# Editing a minibinder against ClpS

The binder in this study covered a mostly helical patch of ClpS, the ATP-dependent Clp protease adapter protein from Hyella patelloides. Methionines, a valine and a proline made the patch largely nonpolar, with a glutamine and a histidine at its edges.

Target sequence: MTLGTSIAKKSSTSTIRKPAPRYKVLLHNDDFNSMEYVVETLMKTVSGMTQPQAVNIMMETHNSGVGLVITCALEHAEFYCETLCNHGLTSTIEPDE

Starting binder, 76 residues: QAPFEDFSKDELEELLSFVERQIRKTRRKIRALARAIRAGGGGSAAKRARLARLRKELRRLQRILRVIRRLLRARQ

Structure prediction before any mutation:
């Protein structure tokens, strides 16, 4: 039973009193989207994200190939990842171990 | 409304360096693609569309660069 498992969808609401597993939402570099579009999309997707934060994520993604958008509970991570992908960005999630 | 006003001087300087690098990379891509179009004899629609997109990207980067430079001057 790994952290945050597929089971997480079933168990995350019901629920054991241990801390919920956390997941990293990652953004991957691409050559098709402008820096402005990446920044705007991050700010629209993640509530409360400031422009300096979004710009830093965009620069990290470009410089390193991958940037950390946010770490959160599985259901939110899935929502963020899906939303970023629906806007044409490349995003994945992984356990925060 | 006004972009980047919440950035510190250090953040603006880091962004400036990043944008300058992107402008250089974009110019290189434009030159390489223009050469490929001439050498192939071939105005393929896809290559010309990509070239137009790269030129649009360059203009956006140049506008961002001007804004950053203005803000850095204001923080002197």

The binder had two helices and an N-terminal loop. From the loop, Phe4 made a backbone hydrogen bond to target Gln51, and Phe7 lay against Gln51, Pro52 and Val55. On helix 1, Glu14 met target Met59, Leu15 met Val55, and Phe18 covered Met58, Met59 and His62. On helix 2, Ile64 touched target Met35.

All structures and outcomes here were computed, not measured. Each design edited the best binder so far, called the parent.

## Design 1: F7L, R50Y and R53I

When F7L, R50Y and R53I were modeled together, the complex was stabilized. Leu7 kept the phenylalanine's contacts with target Gln51, Pro52 and Val55, so an aromatic ring seemed unnecessary there. Nearby, binder Phe4 gained contact with Val55, and Asp6 settled against Gln51 with a backbone hydrogen bond. Positions 50 and 53 on helix 2 made no steady target contact before or after. No single edit could be credited, and all three were carried forward.

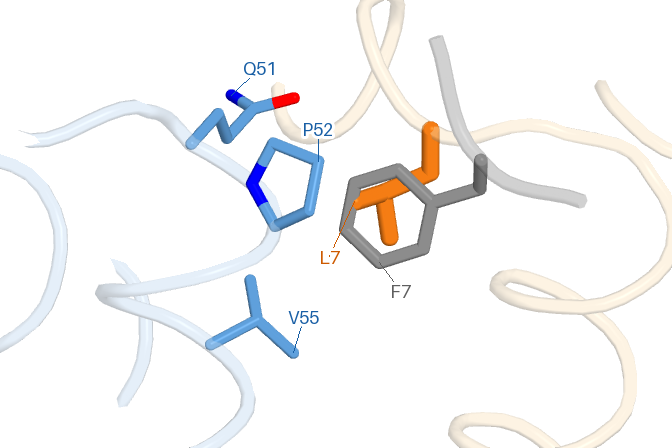
F7L beside target Gln51, Pro52 and Val55, with the old side chain in gray, the new one in orange and target residues in blue. These views use one predicted model apiece and draw its polar contacts as dashes; only those that persist from model to model count as bonds in the text.

## Design 2: L7Q

L7Q was flagged for a large predicted loss of affinity. Loop residue Leu7 had rested on target Gln51, Pro52 and Val55, but the glutamine variant could not be placed reliably. A polar amide was probably a poor partner for proline and valine. Leucine stayed.

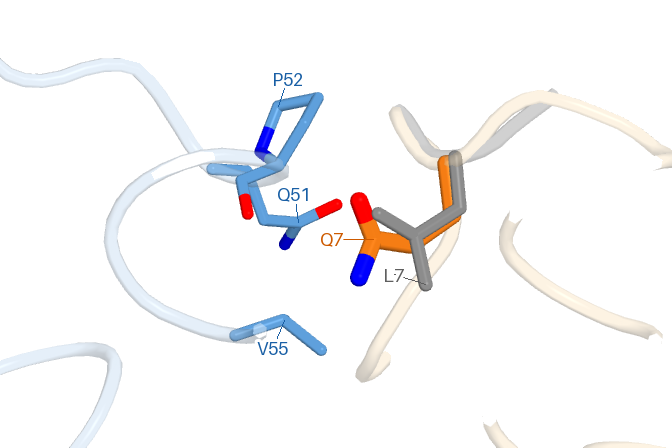
L7Q laid onto the parent's pose, near target Gln51, Pro52 and Val55.

## Design 3: F18T

Against the parent, F18T was predicted to give a far poorer binder. From helix 1, Phe18 had spanned target Met35, Met58, Met59, His62 and Asn63; with threonine, no dependable binding position emerged. Flexible methionines mold well around an aromatic ring, and a short, polar side chain probably could not fill that space. The edit was dropped.

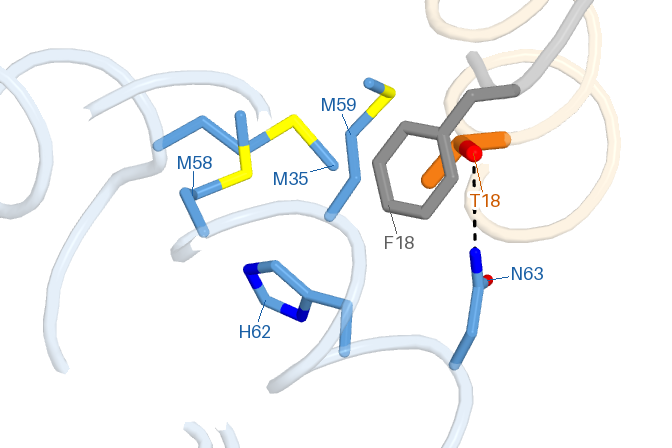
F18T among target Met35, Met58, Met59, His62 and Asn63.

## Design 4: R60K

Modeling R60K left the stability of the complex about the same. Arg60 on helix 2 had leaned on target Ser34, whereas lysine kept the positive charge but found no steady partner. The arginine's contact apparently contributed little, and the parent was retained.

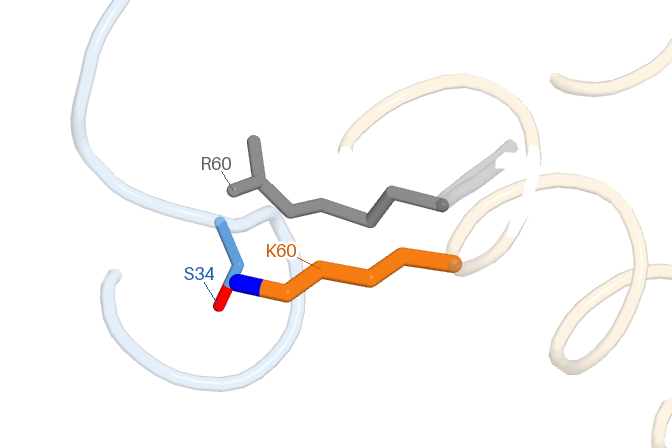
R60K near target Ser34.

## Design 5: F4L

The prediction for F4L flagged a steep drop in affinity. Phe4 in the loop had packed against target Glu36 and Val55, and with leucine the binder's placement became uncertain. Since leucine is also hydrophobic, the ring's size or flat shape probably mattered. Phenylalanine stayed.

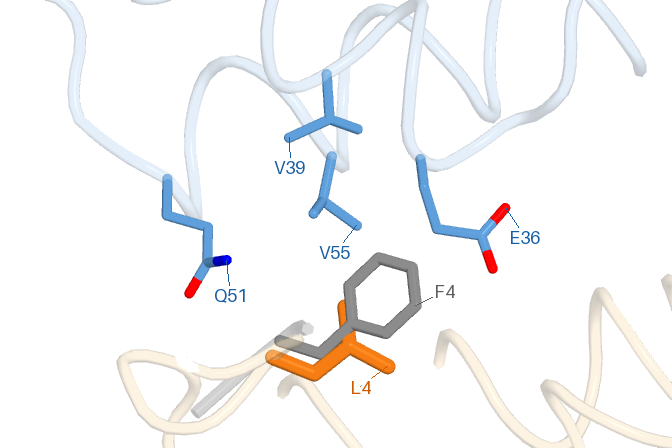
F4L with target Glu36, Val39, Gln51 and Val55.

## Design 6: F4R, Q22L and I64V

Together, F4R, Q22L and I64V were predicted to leave the binder much weaker than its parent. Phe4 had touched target Glu36 and Val55, Gln22 on helix 1 had hydrogen-bonded to His62, and Ile64 had met Met35 and Glu36. The variant yielded no trustworthy complex. Losing Phe4 was a plausible cause, given design 5, but the edits could not be separated. None was kept.

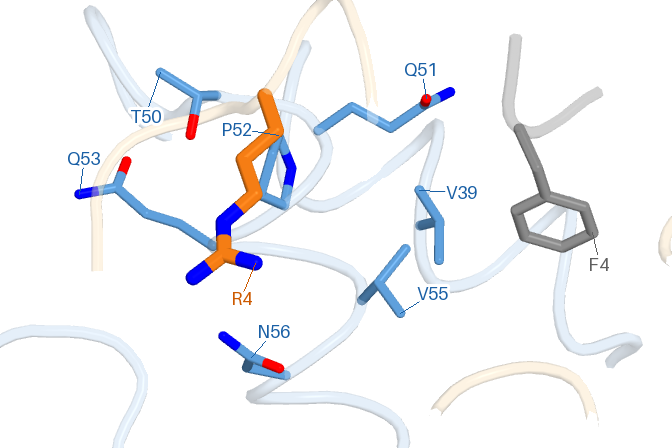
F4R laid onto the parent's pose, near target Val39, Gln51, Pro52, Val55 and their neighbors.

## Design 7: E5H

With E5H, the modeled complex was essentially unaffected. Glu5 in the loop only grazed target Gln51, and histidine did likewise. The negative charge seemed to matter little at this peripheral position, and the parent stood.

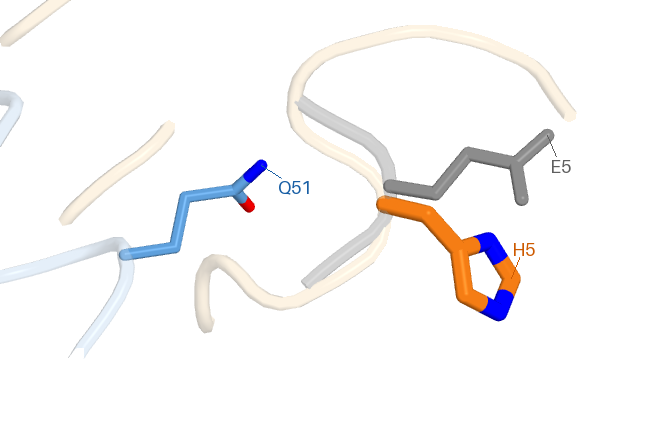
E5H beside target Gln51.

## Design 8: L61H

L61H was flagged for a predicted gain in affinity. Leu61 on helix 2 had hardly reached target Met35, whereas histidine packed against it. The flat imidazole ring may have offered a better face to the sulfur-containing side chain. This design became the parent.

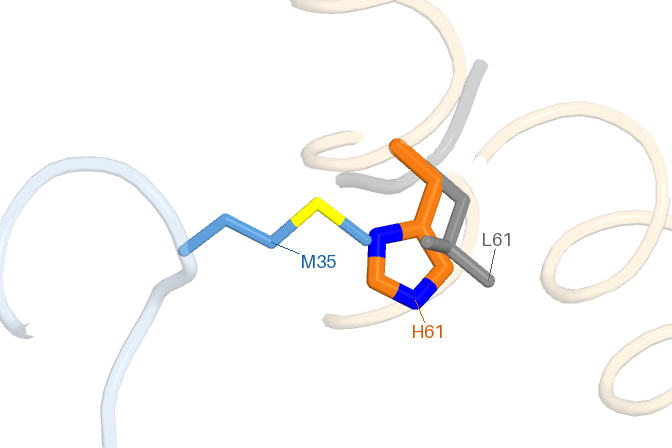
L61H beside target Met35.

## Design 9: F4L, E5H and R60Y

Relative to the new parent, F4L, E5H and R60Y were predicted to make a far poorer binder. Phe4 had rested on target Val55, Glu5 had brushed Gln51, and Arg60 had skimmed Asp31, Phe32 and Ser34. No reliable arrangement replaced these contacts. F4L alone had done similar damage while E5H had been neutral, making F4L the likeliest cause and leaving the tyrosine's effect unknown. The set was discarded.

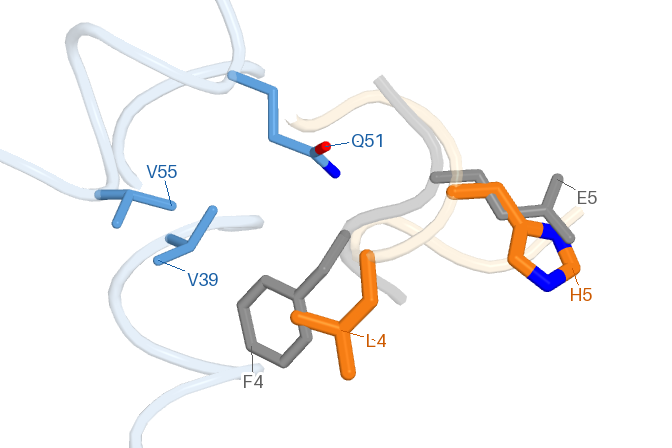
F4L and E5H laid onto the parent's pose, near target Val39, Gln51 and Val55.

## Design 10: Q22A

When Q22A was modeled, the complex became more stable. Gln22 on helix 1 had contacted target Met35 and His62, hydrogen-bonding to the latter; alanine only just reached either. Elsewhere, binder Ile53 gained packing on target Phe32 and Arg60 hydrogen-bonded to the backbone of Asp31, although binder Glu57 came close to that like-charged aspartate. The smaller, helix-favoring residue may have let the binder settle toward this target loop. Q22A was carried forward.

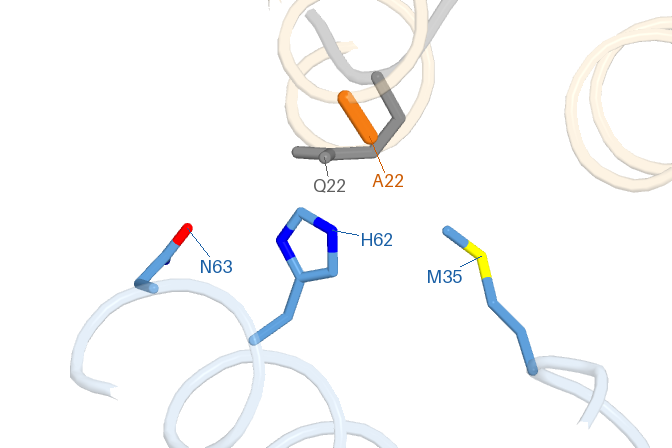
Q22A with target Met35, His62 and Asn63.

## Design 11: L7I

A large predicted affinity loss was flagged for L7I. Leu7 had packed on target Gln51, Pro52 and Val55, with a backbone hydrogen bond to Gln51, but the isoleucine variant had no well-defined placement. Unlike leucine and phenylalanine, isoleucine branches next to the backbone, which may have disturbed the loop's fit. Hydrophobicity alone did not seem enough, and leucine remained.

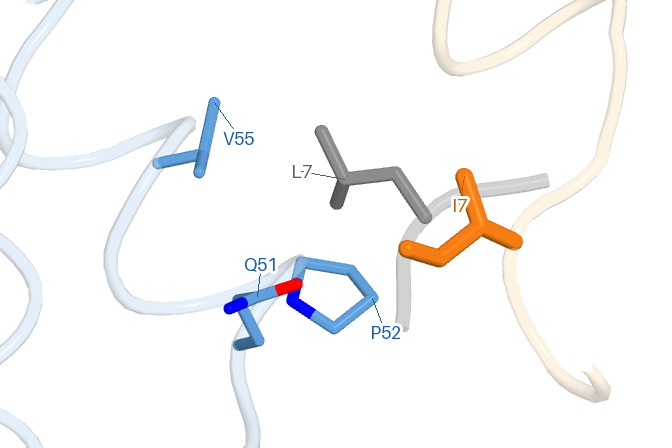
L7I laid onto the parent's pose, near target Gln51, Pro52 and Val55.

## Design 12: I64V

I64V was predicted to bind better than the parent. Valine kept the isoleucine's contacts from helix 2 to target Met35 and Glu36, while binder Arg60 gained packing on Phe32. Trimming one carbon may have let the helix sit closer. The edit was kept, a reminder that a discarded combination such as design 6 can contain a useful change.

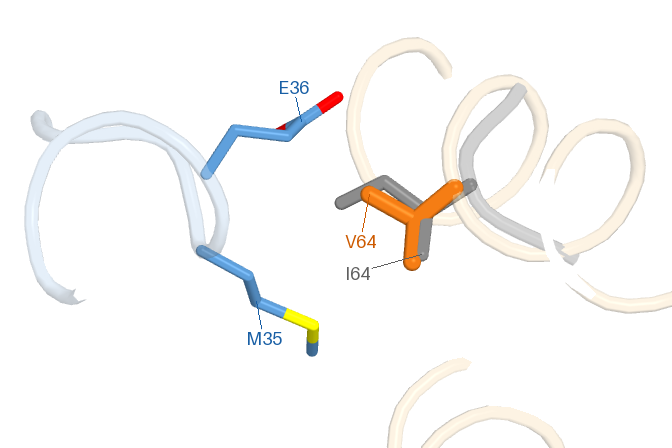
I64V against target Met35 and Glu36.

## Design 13: R60N, Q62R and Q76S

Modeled as a group, R60N, Q62R and Q76S stabilized the complex. Arg60 had hydrogen-bonded to the backbone of target Asp31 and packed on Phe32 and Ser34; asparagine retained only Ser34. Binder positions 62, on helix 2, and 76, at the C-terminus, had no steady target contact in either version. The contacts did not explain the gain, and all three edits passed to the next parent together.

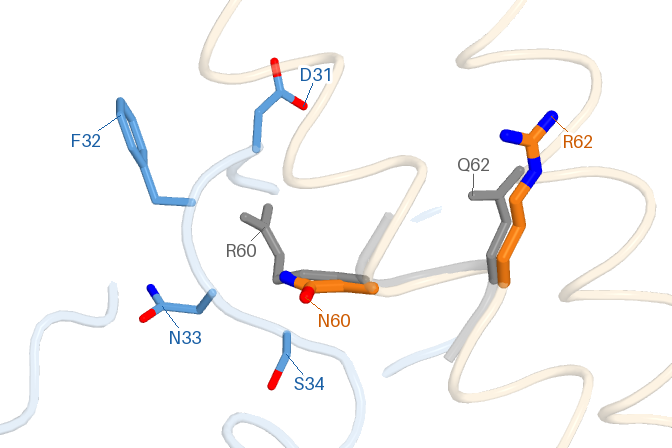
R60N and Q62R near target Asp31, Phe32, Asn33 and Ser34.

## Design 14: K56R

For K56R, the prediction flagged no real change in affinity. Lys56 on helix 2 had no steady partner, and the equally positive arginine merely brushed target Phe32. That touch was apparently too light to matter, so lysine stayed.

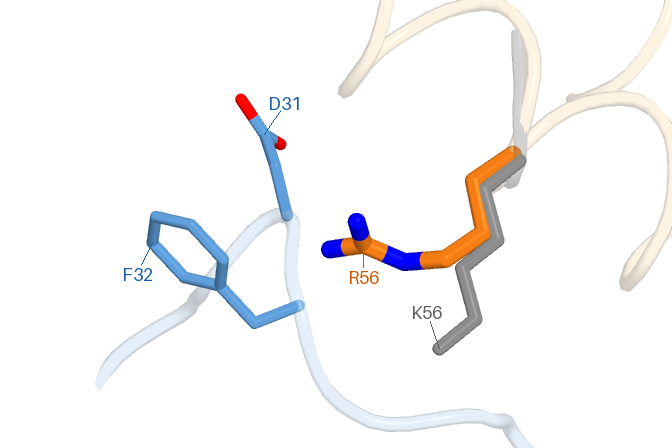
K56R near target Asp31 and Phe32.

## Design 15: A2E, D10A and A36E

A2E, D10A and A36E together were predicted to leave binding much like the parent's. Binder position 2 lay in the loop, and positions 10 and 36 on helix 1. None engaged the target steadily before or after, which probably explained the tolerance for altered charges. The edits were not adopted.

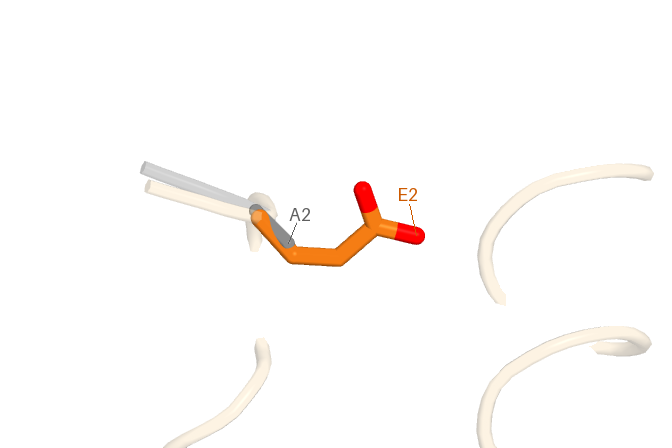
A2E, with no target residue close enough to be drawn.

## Design 16: K25G

When K25G was modeled, the complex was about as stable as before. Lys25 on helix 1 had only grazed target His62, and glycine lost that touch, while binder Glu5 gained a backbone hydrogen bond to Gln51. Glycine tends to weaken helices, but no net cost showed here. The parent was retained.

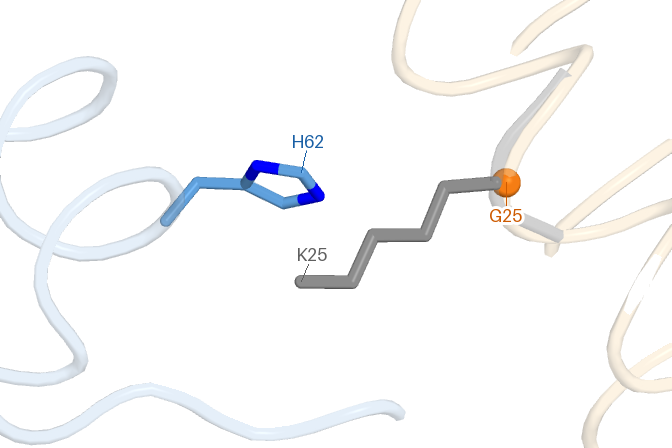
K25G near target His62.

## Design 17: E14V

E14V was flagged for a predicted loss of affinity. Both glutamate and valine packed from helix 1 onto target Met59, but helix 2 lost the contacts of Glu57 with target Asp31 and Asn60 with Ser34. Short, branched valine suits helices less well and may have shifted the binder's seating. Glutamate stayed.

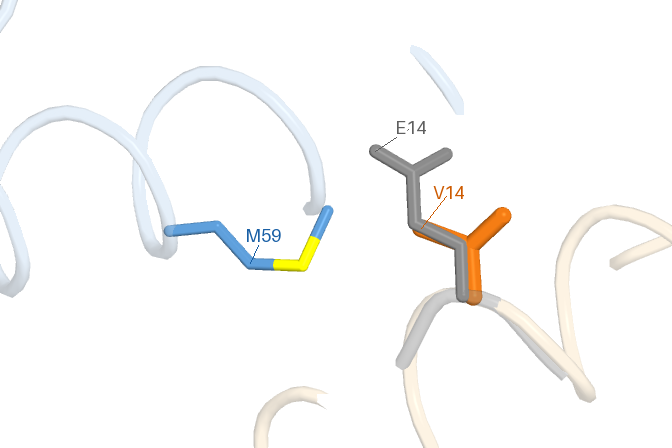
E14V against target Met59.

## Design 18: D10A

Against the parent, D10A alone was predicted to leave binding practically unchanged. Neither aspartate nor alanine at this helix 1 position made steady target contact, consistent with design 15. The edit was not kept.

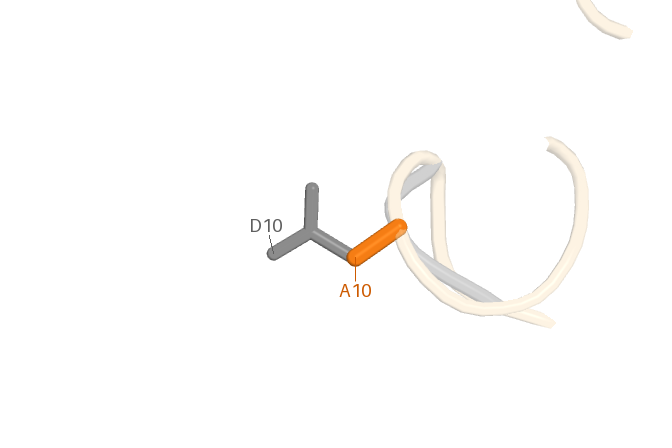
D10A, with no target residue close enough to be drawn.

## The final design

Design 13 was the best overall, carrying F7L, Q22A, R50Y, R53I, R60N, L61H, Q62R, I64V and Q76S. It was predicted to bind far better than the starting binder, with a confidently modeled interface.

Final sequence: QAPFEDLSKDELEELLSFVERAIRKTRRKIRALARAIRAGGGGSAAKRAYLAILRKELRNHRRVLRVIRRLLRARS

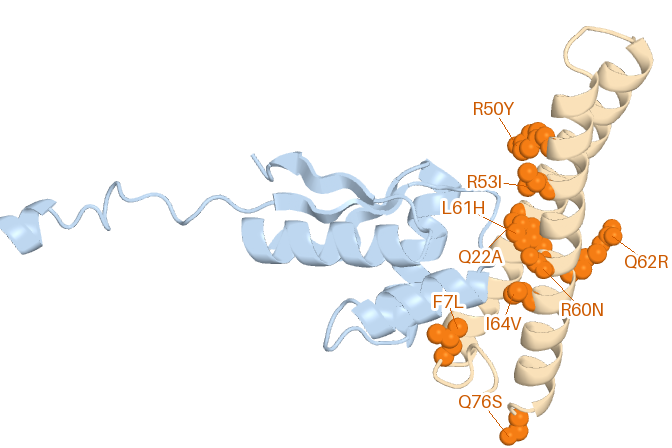
The whole final complex, with the target in pale blue, the binder in pale orange and side chains that differ from the start as orange spheres.

## What this target wants from a binder

The predictions favored nonpolar side chains of particular shapes on the target's helical patch. Binder Phe18 covered target Met35, Met58, Met59, His62 and Asn63, supported by Leu15 on Val55 and Met59. In the loop, Phe4 lay on target Glu36 and Val55, and Leu7 on Gln51, Pro52 and Val55. Around target Met35, the models preferred histidine at binder position 61, valine at 64 and a small alanine at 22.

At the rim, binder Lys29 and Tyr50 met target Asp31 through a salt bridge and a hydrogen bond, Arg63 paired with Glu36, and Ile53 packed on Asp31 and Phe32. None of these was tested alone, nor was the potentially repulsive approach of binder Glu57 to Asp31. Binder positions 5, 10, 25 and 56 tolerated the edits tried.

The predictions argued most strongly against giving up the aromatic ring at position 4 or 18 and against glutamine or isoleucine at 7. To a lesser degree, they also disfavored valine in place of Glu14.